# Fitting a nanobody to ribosomal protein bS6

How can a nanobody grip a surface that mixes greasy and charged side chains? This site on bS6, a small ribosomal subunit protein from Actinomycetota, spans β-strands and a loop where valine, leucine and aromatic rings lie among acids and arginines. A binder must cover the nonpolar patches without stranding the charges.

Target: MRNYELVVIFDPTLEEEALEKELSKITSLIEKEKCIVSNVDKWGIRRLAYPIKKQESGYYVVIYFEGNKDIISELDRINKINDKILRHLIVKSDES

Starting nanobody: EVQLVESGGGLVQAGGSLRLSCVASGIISYRDIMAWYRQPPGNERDWVATIHGDYTEYADSVKGRFTVSRDNAKNTLYLQMNSLEPEDTATYYCWDIKDEIWGQGTLVTVSS

Predicted starting complex, target first:
Amino acid sequence: MRNYELVVIFDPTLEEEALEKELSKITSLIEKEKCIVSNVDKWGIRRLAYPIKKQESGYYVVIYFEGNKDIISELDRINKINDKILRHLIVKSDES
Amino acid sequence: EVQLVESGGGLVQAGGSLRLSCVASGIISYRDIMAWYRQPPGNERDWVATIHGDYTEYADSVKGRFTVSRDNAKNTLYLQMNSLEPEDTATYYCWDIKDEIWGQGTLVTVSS
Repeated sequence: MRNYELVVIFDPTLEEEALEKELSKITSLIEKEKCIVSNVDKWGIRRLAYPIKKQESGYYVVIYFEGNKDIISELDRINKINDKILRHLIVKSDES
Repeated sequence: EVQLVESGGGLVQAGGSLRLSCVASGIISYRDIMAWYRQPPGNERDWVATIHGDYTEYADSVKGRFTVSRDNAKNTLYLQMNSLEPEDTATYYCWDIKDEIWGQGTLVTVSS
């Protein structure tokens, strides 16, 4: 398993409960696949470089996890079709 | 406290090259996402480039000419600017997205 960072930018109009529900779906999927969530870092609202889905800001969360290619593919698939997510990106952690 | 200091700006002729540096003092709480912005005279700040881990993204106006990179050992973000045009004249700022910190900027002037 390798260390990854999932950056998820949520629709900034989500209320706290809706945000937590969407976040919980992601972390539960990681854990269900026998991967490990190391940290969840909620940054809050940040300005976007350009509008995405007509939003000029987004709610940033970075999820640190240990995983494999299978969970990476599944995260990419589900986050791409989630209309509450403006953008996501999975980055391999280079720290060692 | 974290401060960002840009340097490397100056006067350059069109077609020339320049490399900007942004040195962070202190500990950046998330160094894998940083960005460059620029503010042309009399205008708002415009996004230039973002670095996100190994991923980079560029505004259309600079794509192919500018390259963002970083050296984590030196706590430094770079912007290599090639084939400069007069329209690239601006004050360039680095931006720490997580902590919402701007530097003071470094002026780049491209003469025709």

All structures and binding effects here are computed predictions, not experimental findings. Numbering runs sequentially along each chain rather than following an antibody scheme. Substituted residues belong to the binder, and their contact partners to the target. Each trial modifies the reference, the best design so far.

## 1. Y30D and E100D

Y30 in CDR1 hydrogen-bonds to E5 and packs against W43, V62 and Y64, while E100 in CDR3 rests on R46. What if both become aspartate?

Prediction: Binding is predicted to diminish sharply, and no reliable pose emerges. Replacing a ring with an acid beside E5 may contribute, but the substitutions cannot be separated.

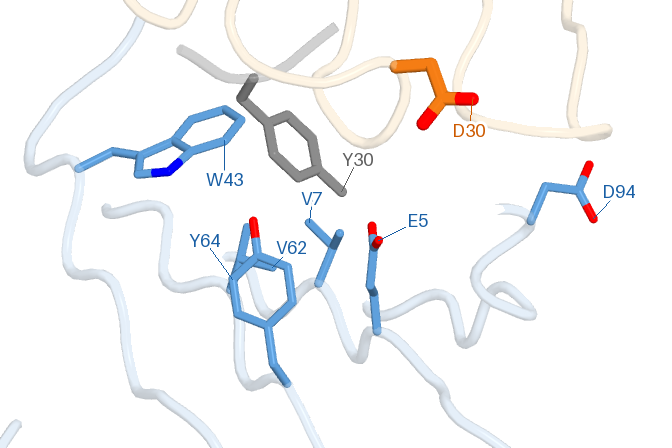
Y30D overlaid on the earlier pose near E5, W43, V62 and Y64, with the old side chain gray, the new orange and target residues blue. Only one of the repeated predictions is pictured each time, with dashes for its possible hydrogen bonds; the text goes by what most predictions agree on, which may be fewer bonds.

## 2. H52F, Y55F and I97V

In CDR2, H52 touches V7, L89 and V91, and Y55 touches L89. I97 in CDR3 meets W43 and hydrogen-bonds to R46 through its backbone. How do two phenylalanines and a valine fare?

Prediction: The trio is predicted to be beneficial and becomes the reference. Both phenylalanines contact L89, and V97 adds Y60 to the existing contacts. Less polar rings may suit the leucine, though the credit is shared.

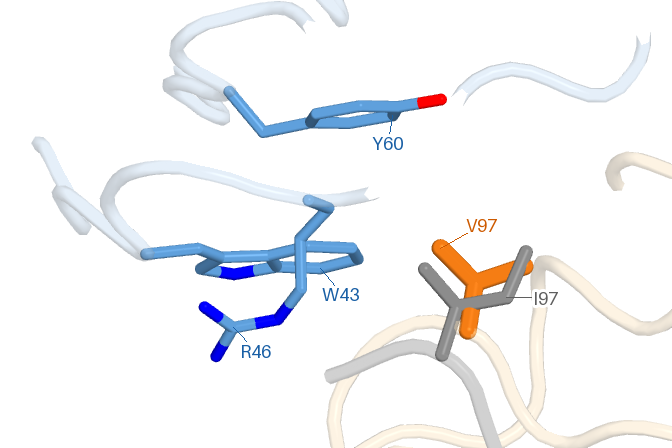
I97V beside target W43, R46 and Y60.

## 3. F55Y and V97A

F55 lies against L89, and V97 against W43 and Y60. What follows from restoring the hydroxyl and trimming the valine?

Prediction: This variant is expected to be a weaker binder. Y55 still meets L89, but A97 only grazes W43 and R46. Lost packing may outweigh new hydrogen bonds from binder Y37 and E100 to the target backbone.

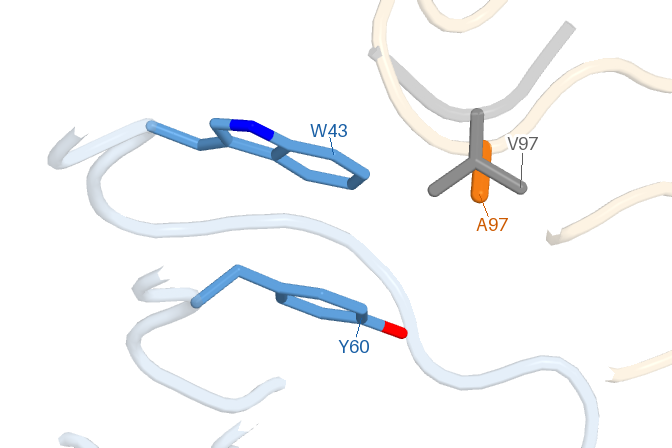
V97A beside target W43 and Y60.

## 4. F52A

F52 rests on L89. Can alanine stand in?

Prediction: The substitution is predicted to be severely damaging, and the complex cannot be modelled with confidence. A methyl group probably leaves too much nonpolar surface uncovered.

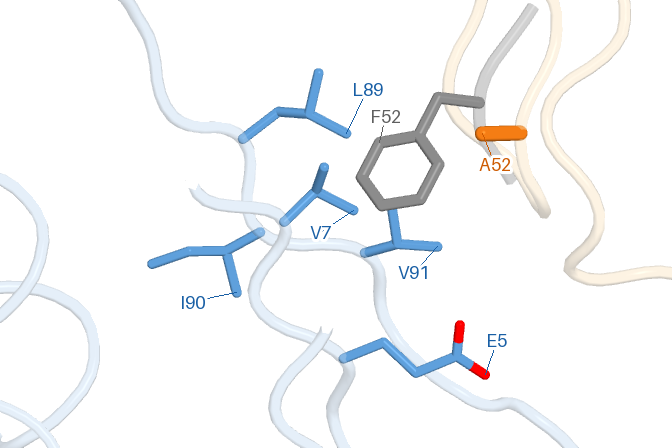
F52A near target E5, V7, L89 and V91.

## 5. F55Q

F55 also leans on L89. What does a polar glutamine do here?

Prediction: It is predicted to diminish binding greatly. Q55 makes no lasting contact, and binder I33 loses V7 and W43. An amide seems a poor partner for the leucine.

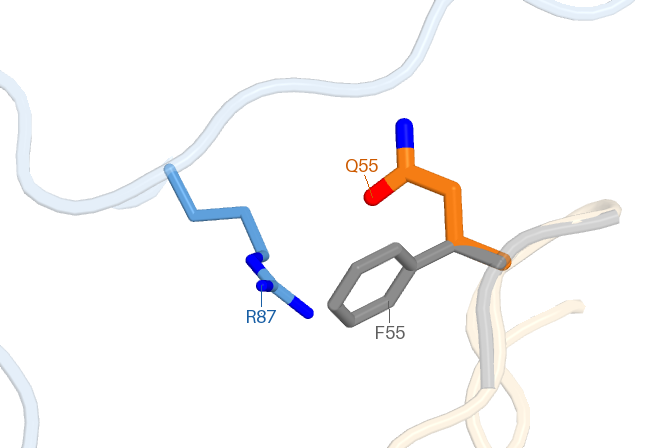
F55Q near target R87, with the old binder overlaid on the new pose.

## 6. Y30F, I33V and F55M

Y30 engages E5 and W43, I33 in CDR1 touches V7 and W43, and F55 meets L89. What happens with phenylalanine, valine and methionine, respectively?

Prediction: The set is predicted to be highly deleterious, leaving the binding geometry uncertain. Losing the hydroxyl that bonds to E5 could add to poorer packing at the other positions.

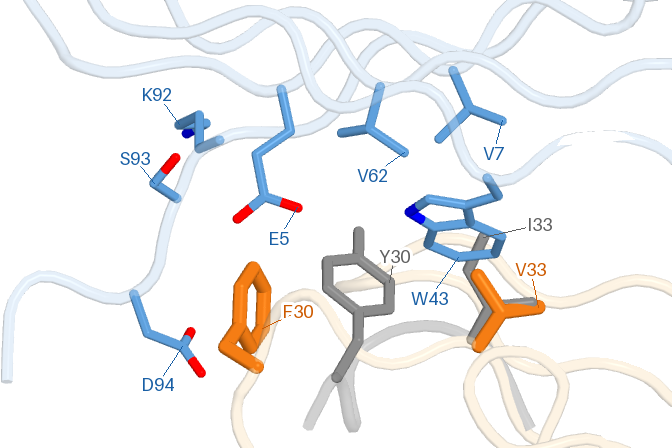
Y30F and I33V overlaid on the earlier pose near target E5, V7, W43 and V62.

## 7. E57D and E100T

E57 in CDR2 forms a salt bridge with R87 and both packs against and hydrogen-bonds to Y50. E100 touches R46. How do shorter side chains perform?

Prediction: A much weaker binder is expected, with no dependable pose. Reduced reach is a possible cause, but either substitution could be responsible.

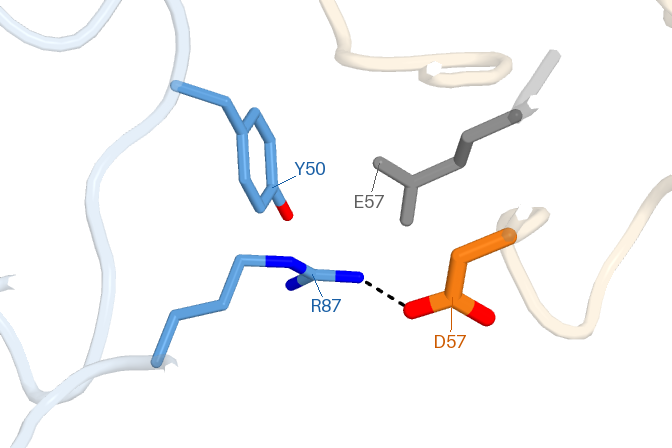
E57D beside target Y50 and R87.

## 8. F52L, V97I and K98R

F52 contacts L89, and V97 contacts W43 and Y60. K98 in CDR3 pairs with D41, lies on W43 and makes a backbone hydrogen bond to R46. What do these conservative substitutions bring?

Prediction: Together they are predicted to diminish binding. L52 only brushes R87 and L89, and I97 packs against R46 instead of the rings. R98 keeps lysine's contacts but sits near the positive R46, so repulsion may compound looser packing.

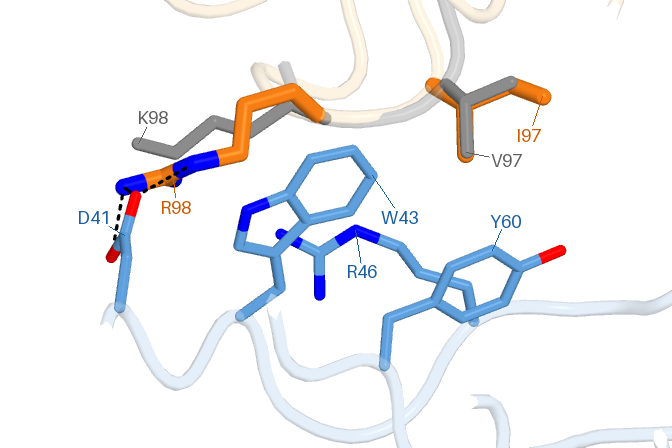
K98R and V97I among target D41, W43, R46 and Y60.

## 9. D32G, F52L and E57D

D32 in CDR1 sits near the like-charged E5, F52 touches L89, and E57 holds Y50 and R87. What if all three shrink?

Prediction: The combination is predicted to be deleterious. G32 skims W43, L52 reaches V7, L89 and V91, and D57 keeps its polar bonds. Binder R31 gains a salt bridge to E95. Packing lost between D57 and Y50, and between binder I33 and V7, may offset these gains.

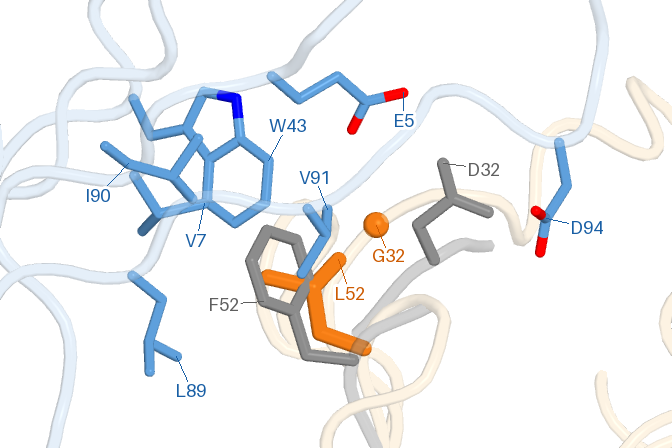
F52L and D32G near target E5, V7, W43, L89 and V91.

## 10. E100R

E100 lies against R46. What does reversing its charge do?

Prediction: The reversal is predicted to be very damaging, and no trustworthy pose results. Repulsion between the arginines is a plausible reason.

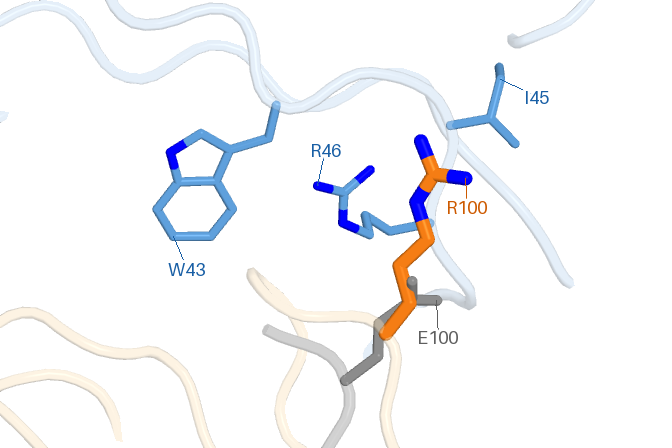
E100R near target W43, I45 and R46.

## 11. K98Y

K98 engages D41, W43 and R46. Can tyrosine take its place?

Prediction: This design is expected to be a far weaker binder, with its placement unresolved. Tyrosine cannot form the salt bridge to D41, and its ring may fit poorly.

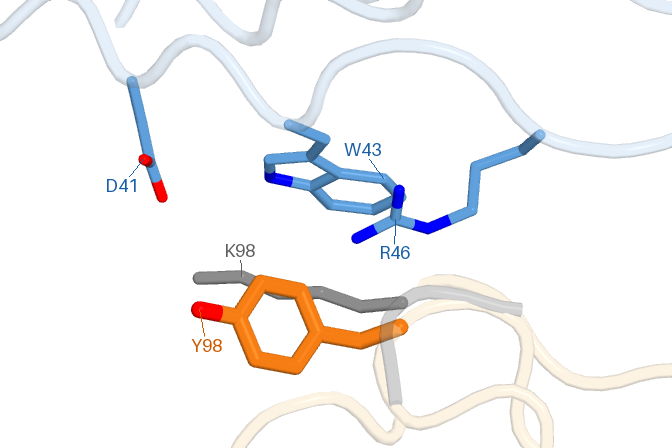
K98Y overlaid on the earlier pose near target D41, W43 and R46.

## 12. F55M

F55 packs against L89. How does methionine alone compare?

Prediction: It is predicted to diminish binding, though less than glutamine. M55 still touches L89, suggesting that nonpolar character helps but a flat, rigid ring fits better.

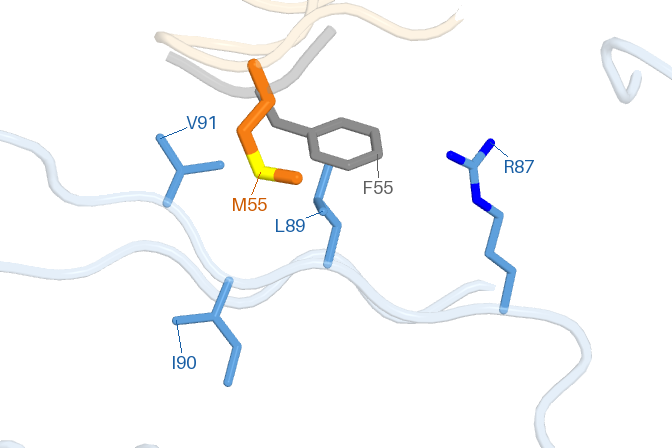
F55M near target R87, L89 and V91.

## 13. I33L and E100Q

I33 touches V7 and W43, and E100 touches R46. What comes of moving a branch and removing a charge?

Prediction: The pair is predicted to boost binding substantially and becomes the reference. L33 trades V7 for Y60 while keeping W43, and Q100 stays on R46. Leucine may nestle better against the rings, though neither substitution is tested alone. Position 100 apparently needs no negative charge.

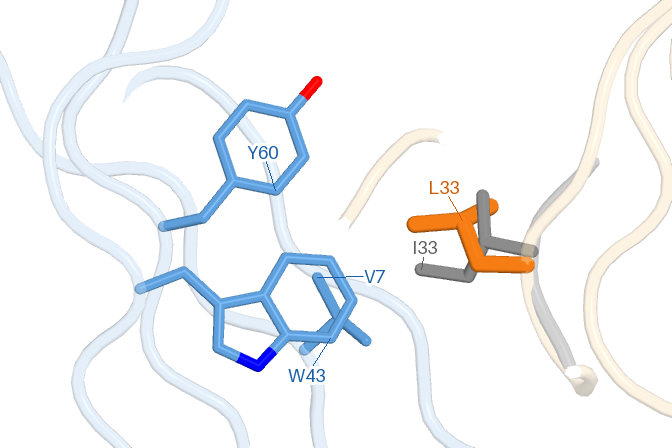
I33L among target V7, W43 and Y60.

## 14. I28L

I28 in CDR1 has no persistent target contact. Does leucine make a difference?

Prediction: The substitution is predicted to be advantageous and joins the reference. L28 makes no persistent contact either, so the contacts do not explain the gain.

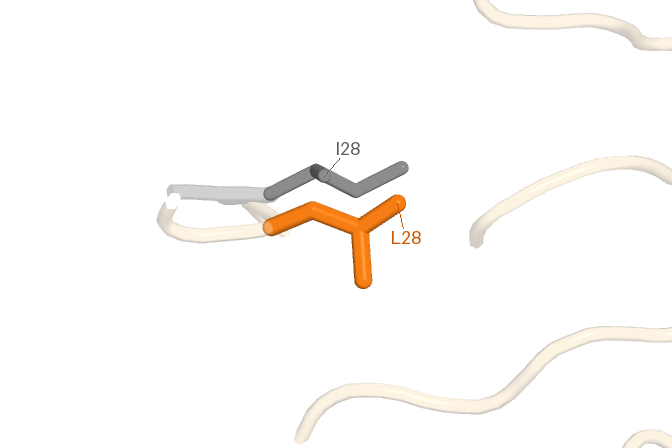
I28L, with no target residue close enough to show.

## 15. D54S

D54 in CDR2 grazes V91. What happens with serine?

Prediction: The change is predicted to be neutral and is not kept. S54 touches V91 just as lightly, so this charge probably matters little.

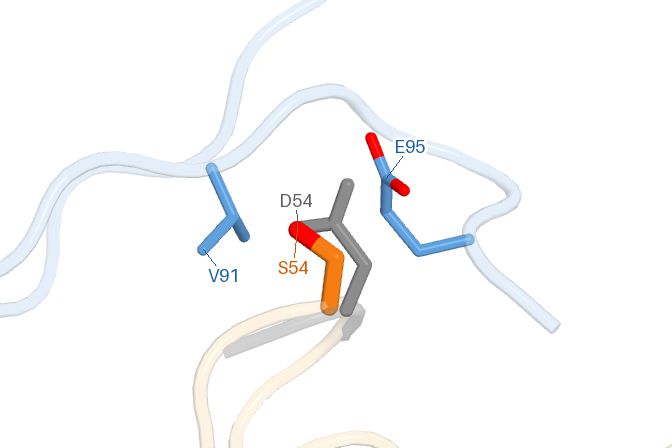
D54S near target V91 and E95.

## 16. V97A

V97 now packs against W43, R46 and Y60, with a backbone hydrogen bond to R46. What does alanine alone do?

Prediction: It is predicted to be strongly deleterious. A97 makes only glancing contacts, and binder Y30 loses E5 and W43, although binder Y37 and Q100 gain contacts with A49 and the R47 backbone, respectively. Valine's branches may help seat the wider interface.

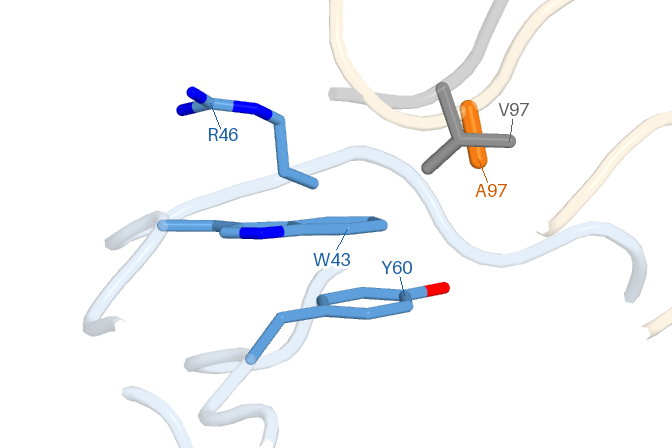
V97A beside target W43, R46 and Y60.

## 17. Y30S and G53R

Y30 hydrogen-bonds to E5 and lies against W43 and Y64, while G53 in CDR2 brushes V91. How do serine and arginine fare?

Prediction: A much weaker binder is expected. R53 packs against V91 and forms a salt bridge with E5, and binder Y37 bonds to the A49 backbone. However, S30 disengages and binder V97 loses its hydrogen bond to R46. The new contacts apparently cannot compensate.

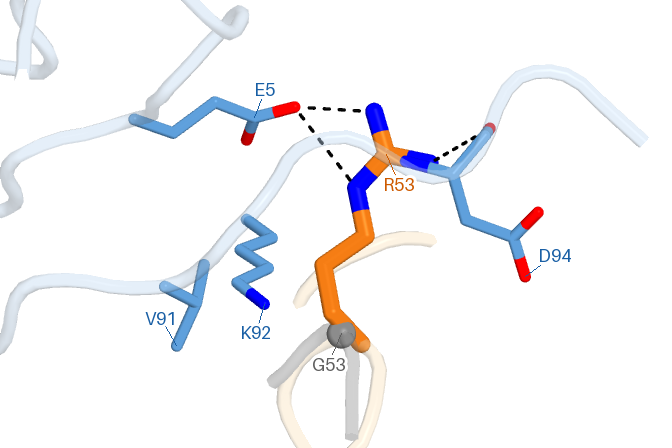
G53R near target E5, V91, K92 and D94.

## 18. Y30F

Y30 contacts E5, W43 and Y64. What if only its hydroxyl goes?

Prediction: Its removal is predicted to diminish binding. F30 holds no stable contact, suggesting that the hydrogen bond to E5 positions the ring.

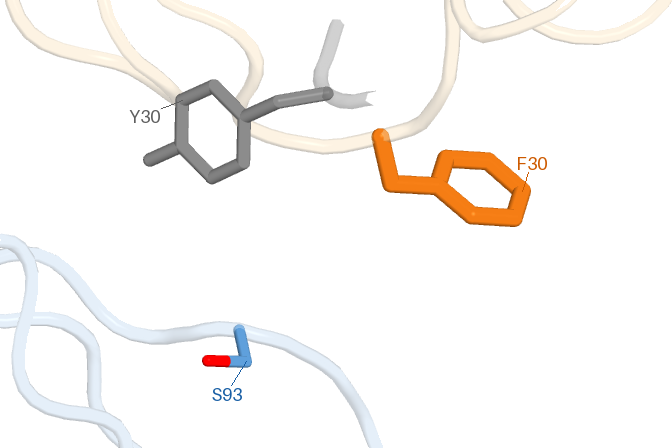
Y30F near target S93, with the old binder overlaid on the new pose.

## What does this target want?

The best design, from trial 14, carries I28L, I33L, H52F, Y55F, I97V and E100Q. It has a confidently modelled interface and is expected to be a far stronger binder than the starting nanobody.

Final sequence: EVQLVESGGGLVQAGGSLRLSCVASGILSYRDLMAWYRQPPGNERDWVATIFGDFTEYADSVKGRFTVSRDNAKNTLYLQMNSLEPEDTATYYCWDVKDQIWGQGTLVTVSS

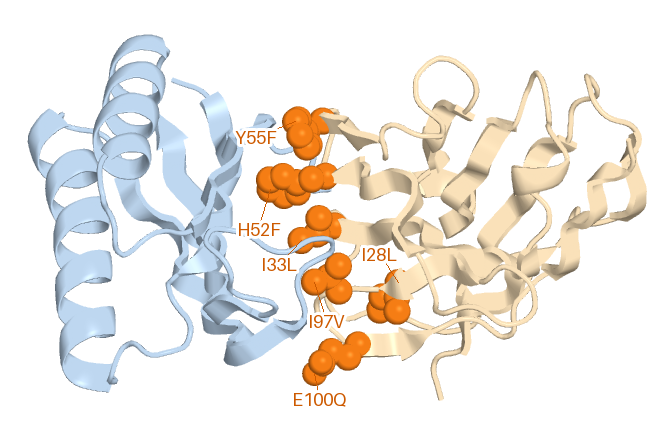
The final complex, with the target pale blue, the binder pale orange and substituted side chains as orange spheres.

The predictions favor nonpolar packing bordered by well-placed polar bonds. Binder L33 and V97 supply branched side chains for target W43 and Y60, while F52 covers V7, L89 and V91, and F55 adds a ring against L89. Binder W47, never varied, rests on target A49 and Y50.

The favored polar anchors are binder Y30 for target E5, K98 for D41, and E57 for Y50 and R87. Glutamine at 100 suits R46, at least alongside L33. Leucine is preferred at 28 for unclear reasons, and 54 accepts aspartate or serine.

The predictions argue against alanine at 52 or 97, glutamine or methionine at 55, tyrosine at 98, arginine at 100, and giving up the tyrosine at 30.